# Shaping a nanobody interface against a bacterial transposase domain

The target was a bacterial transposase IS4-like domain-containing protein, possibly a single domain of it: MIKKICLTTRDGKRVVGCKIVVTSVFETDIENIWCKIQDIDTLREICKPKASFISYDDVPSVWKEGETFCFKLFLHRFIPIGKHTISIIKIDKKSREIVSNEYNKRVTIWNHYIQMEKIAENVTRYTDSIELHAGYLTQFAAWWALKFYKHRQKKWQEII

The starting binder was a 120-residue nanobody: QVQLVESGGGLVQPGGSLRLSCAASGFTSTFTLMSWVRQAPGEGFEWVSSIFTNGLKIDGDSAKGRFTTSRDDAKNTLYLQMSNLQPEDTGVYYCATVEFSDDDDDFDSWGQGTQVTVSS

Predicted starting complex, target first:
Amino acid sequence: MIKKICLTTRDGKRVVGCKIVVTSVFETDIENIWCKIQDIDTLREICKPKASFISYDDVPSVWKEGETFCFKLFLHRFIPIGKHTISIIKIDKKSREIVSNEYNKRVTIWNHYIQMEKIAENVTRYTDSIELHAGYLTQFAAWWALKFYKHRQKKWQEII
Amino acid sequence: QVQLVESGGGLVQPGGSLRLSCAASGFTSTFTLMSWVRQAPGEGFEWVSSIFTNGLKIDGDSAKGRFTTSRDDAKNTLYLQMSNLQPEDTGVYYCATVEFSDDDDDFDSWGQGTQVTVSS
């Protein structure tokens, strides 16, 4: 489901963006998926082949709160988006929340919220929430994002 | 199952023009992305342009101003009109496609390519 929302750009401008929410219930312990998501390689595994993230330099193997990471981003293996920036805003184990802000030359806002919730001993609810804006391409980007996060959550099933 | 046949390549002098075609058959999806991707000798792939079934077009930097991509959905044919060709445009031009589905089963296909050579 795609909802229109009001967003504020980095330079303070109000724009109309889109919000998407994708949720899955995984048969895994919450610690398993929480630990795996800390590894930057997990991003690469769950995104391919729809998106490929190639590091510019030697990067740490794990995400760190407050740090910014840059990748060469390719869509569908051959469409180069160029430099894609991911700023890690929050990694909170108590609330099981990860918040990041992302952007590249085609997408000005891509705010990504990950929430995990323990439902039962080996049952975890996993939610991706994305608020995005890509200028006149915003509706198309939202459609692609919806398919992309459904793909990511399906790929999670292969590694948990 | 999906067949992609590129044509229209050849030898041209600098400043010349070529029109490439990619005839597609066997698509099972009603929504697709068709792209031109090229490879110069000894180099990696360079994306040229993409166009979706709905007519939305995204061009790469190297195609700006000199190349025009179009698509005839009735014939499932992708076109690349190239003008003012230069030696650095030499390479094999591939048609690459993505079929989108309602689930996670998007399918990528590549053609065999058509050679473009720009030299005196």

The site combined a helical face (target F140, W143, W144, K147, H151 and K154), strand residues F78, I79 and P80, and loop residues K50, H76, R77, R106 and L137. Numbering is sequential along each chain rather than following an antibody scheme. All structures and binding outcomes were estimated by computation, and none was measured. Each trial changed the best binder so far, called the incumbent.

## CDR3 and the hydrophobic contacts

Trial 1 combined S101W and D106N in CDR3. The backbone of S101 had hydrogen-bonded to target K147, and D106 had formed salt bridges with target K50 and K147. Once these changes were introduced, the nanobody became a much weaker predicted binder. No reliable pose emerged; the lost charge, the bulky indole or both may have been responsible.

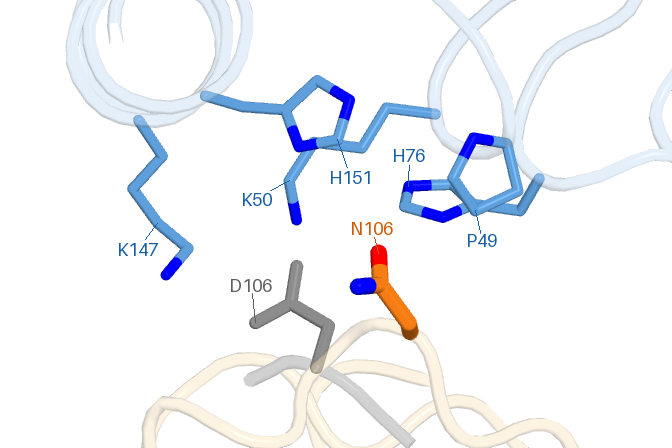
D106N laid onto the earlier design's pose near target K50 and K147, with the old side chain gray, the new one orange and target residues blue. Here and below, any dashes link polar atoms that lie close in one sampled model; some don't hold up in repeat predictions, and the text doesn't count them.

Trial 2 paired S35P with L56T. S35 in CDR1 had rested against target F78, and L56 in CDR2 against target L137 and F140. Modeling suggested that the binder lost affinity. Its placement was uncertain, but proline removes a backbone hydrogen-bond donor and could have distorted the structure around position 35.

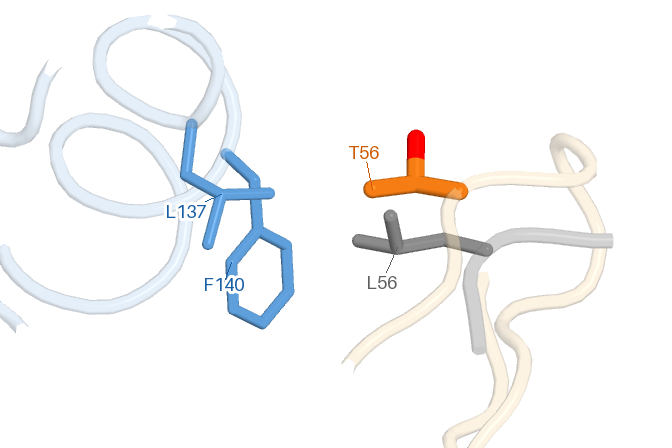
L56T beside target L137 and F140.

Trial 3 made the single change V98F, at a CDR3 residue touching target H76. Following this change, predicted binding was reduced. No dependable pose was found, though a phenyl ring may simply have needed more room than valine's niche offered.

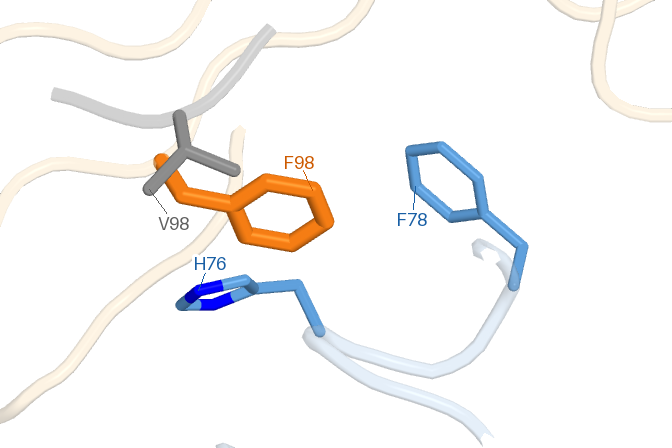
V98F beside target H76 and F78.

Trial 4 combined S50V and L56T in CDR2, where S50 had grazed target I79 and L56 had met target L137 and F140. In the modeled complex, the variant bound about as favorably as the incumbent. V50 made no consistent contact and T56 only brushed L137, but binder L33 gained packing on target F78, perhaps in compensation. The starting design remained the incumbent.

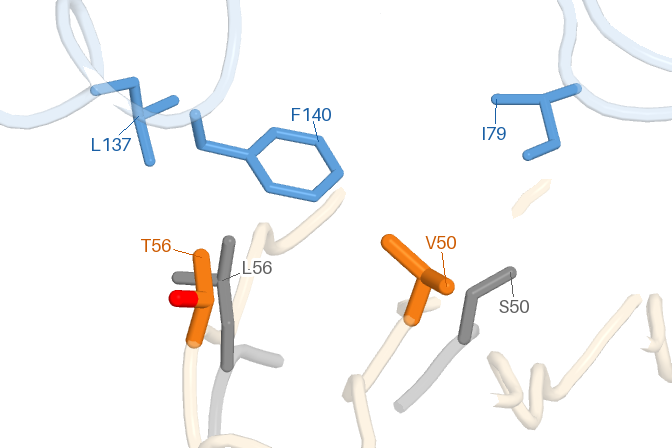
L56T and S50V with target I79, L137 and F140.

Trial 5 introduced F31Q in CDR1 and F100L in CDR3. Both phenylalanines had lain against target W143, and F100 also against target K147. Together the changes impaired predicted binding. The pose was unresolved, but removing two rings from around a tryptophan probably sacrificed useful aromatic packing.

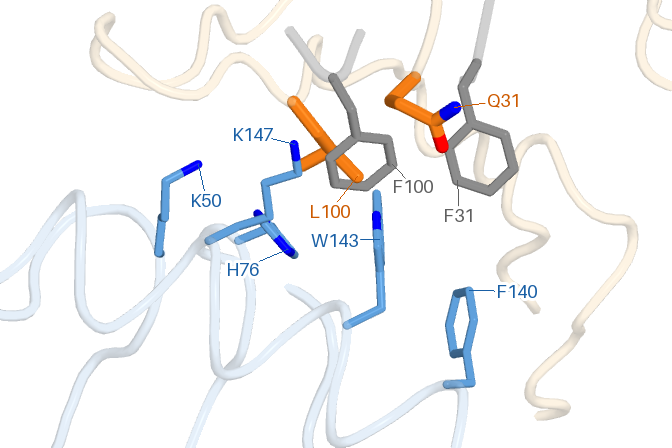
F100L and F31Q near target F140, W143 and K147.

Trial 6 applied S35D and A96S to two small residues bordering target F78. The modeled interface was plausibly less stable afterward. No trustworthy pose resulted; added polarity beside a phenyl ring may have cost desolvation energy without supplying a bonding partner.

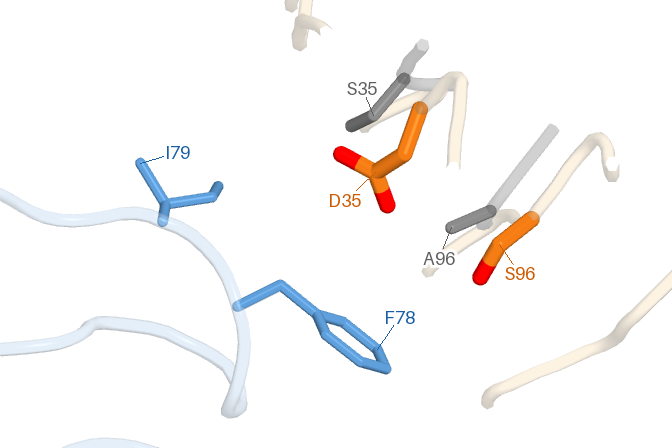
S35D and A96S near target F78 and I79.

## The polar stretch of CDR3

Trial 7 tested S101G, at the residue whose backbone bonded to target K147. With glycine in place, the nanobody was predicted to be neither a tighter nor a weaker binder. The hydrogen bond survived, suggesting that the serine side chain contributed little.

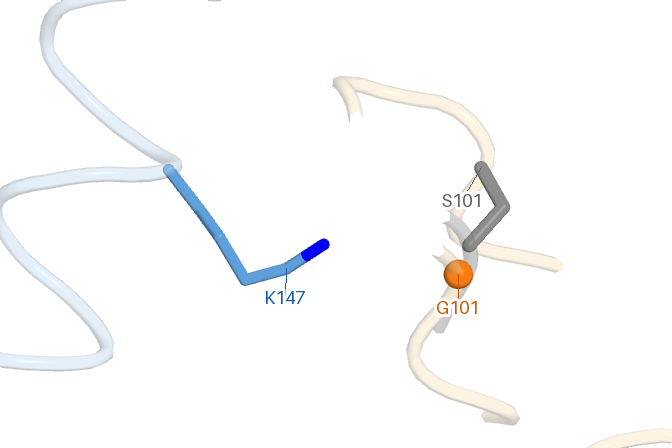
S101G beside target K147.

Trial 8 tested D108E, lengthening an acid that had packed and formed a salt bridge with target R77. Modeling suggested that the binder retained its affinity. E108 kept the salt bridge, while binder D106 gained contact with target H76 and binder F100 lost its packing on target K147. These shifts apparently balanced, and the change was not kept.

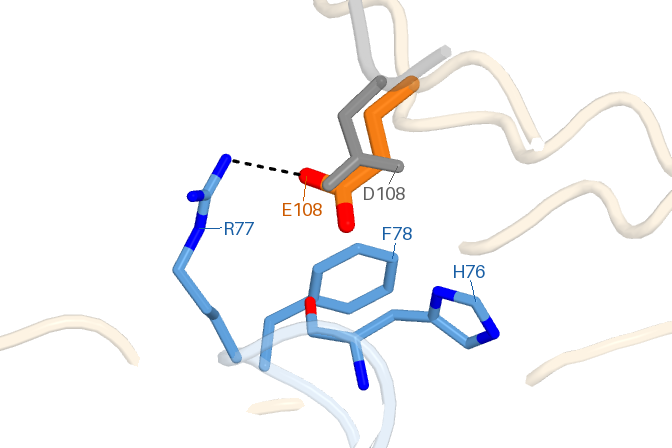
D108E near target H76, R77 and F78.

Trial 9 made the change D106Y, replacing the aspartate that bridged target K50 and K147. Predicted binding was reduced, and the variant could not be placed with confidence. Tyrosine, like asparagine in trial 1, lacks a negative charge, so the two lysines probably favored an acid here.

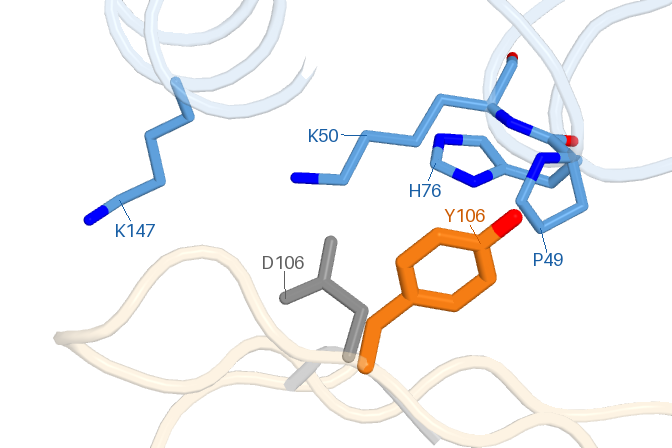
D106Y near target K50, H76 and K147.

## The helical face and the F78 patch

Trial 10 combined L56I and F100Y. L56 had contacted target L137 and F140, and F100 target W143 and K147. In the modeled complex, this variant bound far more favorably and became the incumbent. I56 preserved both leucine contacts. Y100 kept those of phenylalanine and added packing and a hydrogen bond with target H76. A ring that also offers a hydroxyl plausibly suited this partly polar surface, although neither change was tested alone.

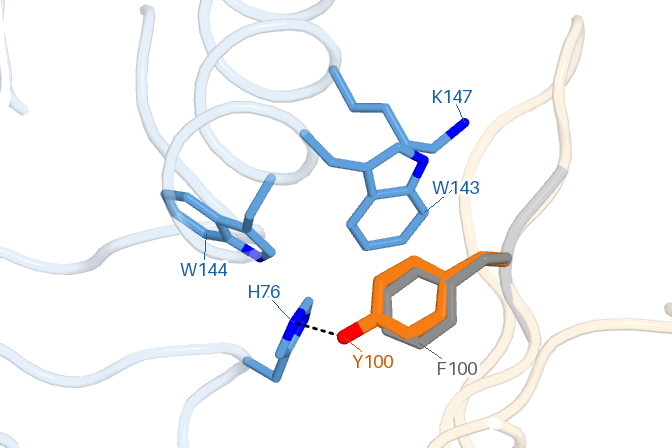
F100Y among target H76, W143, W144 and K147.

Trial 11 paired S35T, next to target F78, with S101R, at the backbone bond to target K147. The pair impaired predicted binding. Both positions kept their contacts, but binder framework residue V37 lost its hold on F78. Threonine's extra methyl may have crowded that patch, or arginine may have been unwelcome near a lysine.

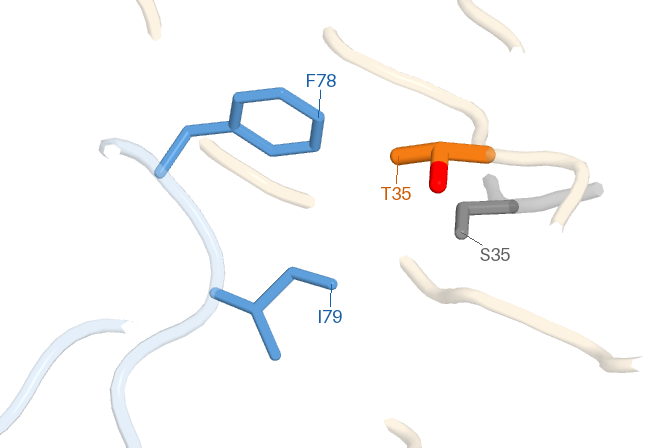
S35T beside target F78 and I79.

Trial 12 lengthened two acids with D59E and D108E. D59 in CDR2 had barely reached target R106, and D108 had paired with target R77. The modeled interface was plausibly more stable, and both changes were carried forward. E59 remained marginal, whereas E108 kept its salt bridge and added packing on target F78; binder D104 also gained a salt bridge with target K50. Because D108E had been neutral in trial 8, the benefit may have depended on E59 or on the changes from trial 10.

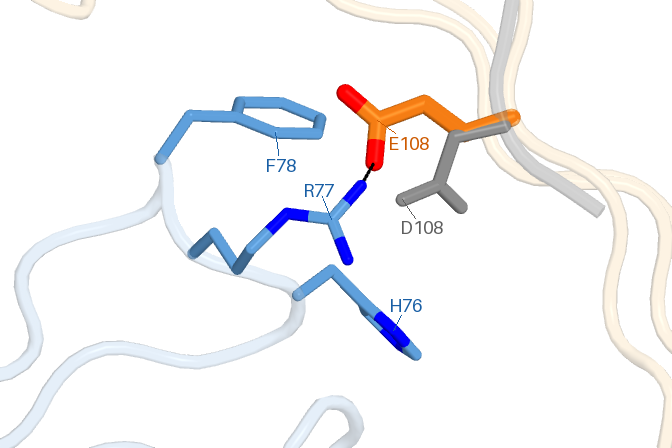
D108E with target H76, R77 and F78.

Trial 13 combined S35K, beside target F78, with E59Q, at the fringe of target R106. With these changes the nanobody became a much weaker predicted binder, with no credible pose. A long, charged lysine probably fitted poorly against F78, though the loss of an acid near R106 could also have mattered.

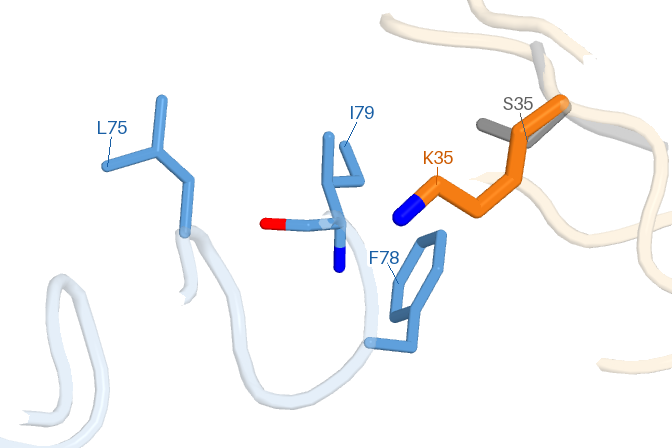
S35K laid onto the earlier design's pose near target L75, F78 and I79.

## Position 100 and CDR2

Trial 14 introduced Y100M and D103Y. Y100 had engaged target H76, W143 and K147, while D103 had only skimmed target K154. Modeling suggested a loss of affinity. M100 retained just the packing on H76, and binder D104 lost its contacts with target K50 and H151. A new backbone hydrogen bond from Y103 to K154, and a salt bridge from binder D102 to K147, apparently did not make up the difference.

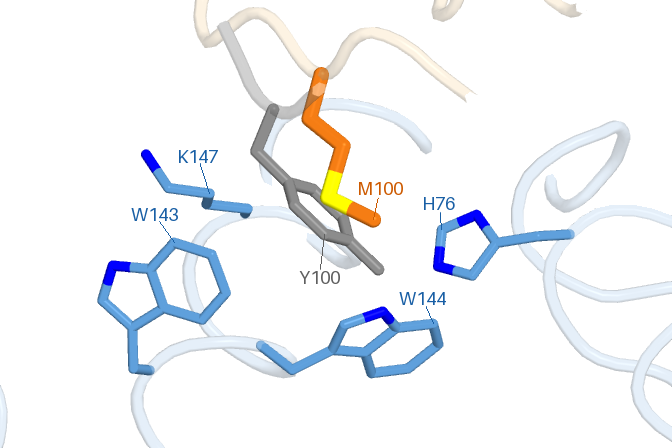
Y100M among target H76, W143, W144 and K147.

Trial 15 paired I58V, at a CDR2 residue packed against target R106, with Y100D, at the ring spanning target H76, W143 and K147. Predicted binding was greatly reduced, and no reliable pose remained. Aspartate could not supply the ring's broad surface, a likely cause, although the shorter valine may have contributed.

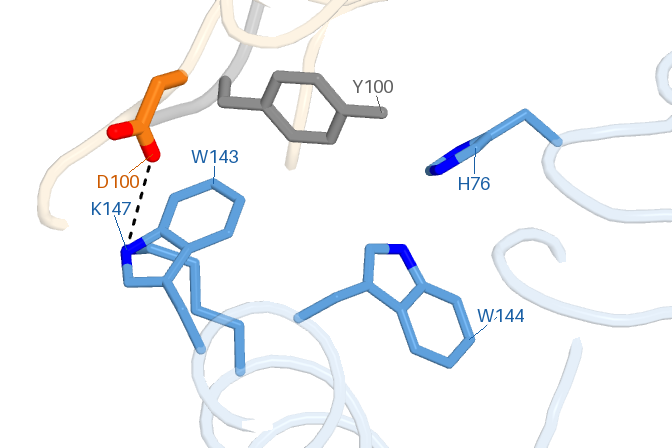
Y100D among target H76, W143, W144 and K147.

Trial 16 tested I56D, at the contact with target L137 and F140. In the modeled complex, the variant bound less favorably than the incumbent. D56 touched L137 but not F140, while binder D104 gained a backbone hydrogen bond to target K50. Since threonine had also lost F140 in trial 4 without a net penalty, placing a charge on this hydrophobic patch was the likelier problem.

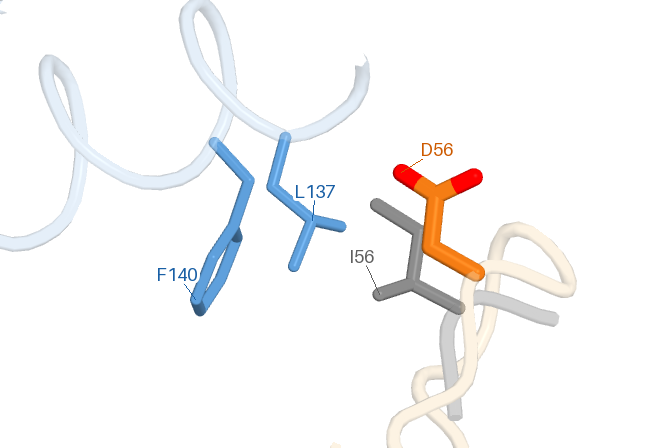
I56D beside target L137 and F140.

Trial 17 tested I58L, at the residue lying against target R106. The change improved predicted binding and was kept. L58 still packed on R106, and binder V98 lost a contact with target F78, so the contacts did not explain the gain.

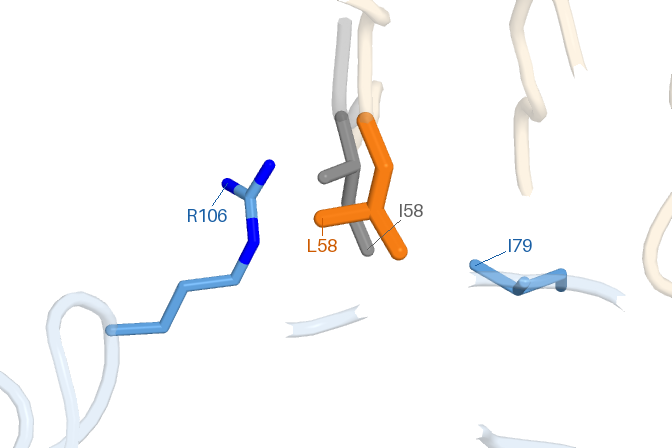
I58L near target I79 and R106.

## The assembled interface

The best design overall carried L56I, I58L, D59E, F100Y and D108E. Its interface was modeled with confidence, and its predicted binding was far better than that of the start.

Its sequence was: QVQLVESGGGLVQPGGSLRLSCAASGFTSTFTLMSWVRQAPGEGFEWVSSIFTNGIKLEGDSAKGRFTTSRDDAKNTLYLQMSNLQPEDTGVYYCATVEYSDDDDDFESWGQGTQVTVSS

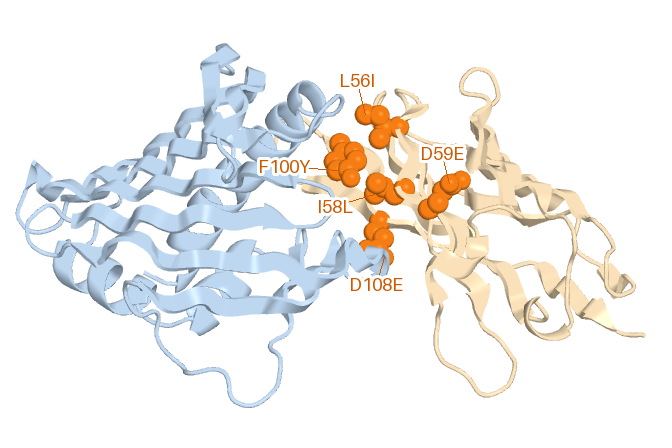
The whole final complex, with the target pale blue, the binder pale orange and side chains that differ from the start as orange spheres.

## What the target wants

The predictions favored a hydrophobic center edged with acids. Target F78 was enclosed by binder S35, V37, W47, A96, E108 and W110. Every variant replacing S35 fared worse, though always alongside another change, and V98 near target H76 was better left small.

On the helical face, the models favored aromatic rings at binder positions 31 and 100, especially a tyrosine at 100 reaching target H76, W143 and K147. They preferred an uncharged, aliphatic residue at 56 against target L137 and F140, and leucine over isoleucine at 58 against target R106. Position 101 bonded through its backbone and tolerated glycine.

At the basic rim, binder D106 paired with target K50 and K147, D105 with target K154, and E108 with target R77. The predictions argued against neutralizing position 106, removing the ring at 100, adding bulk at 98, or placing a charge at 35 or 56.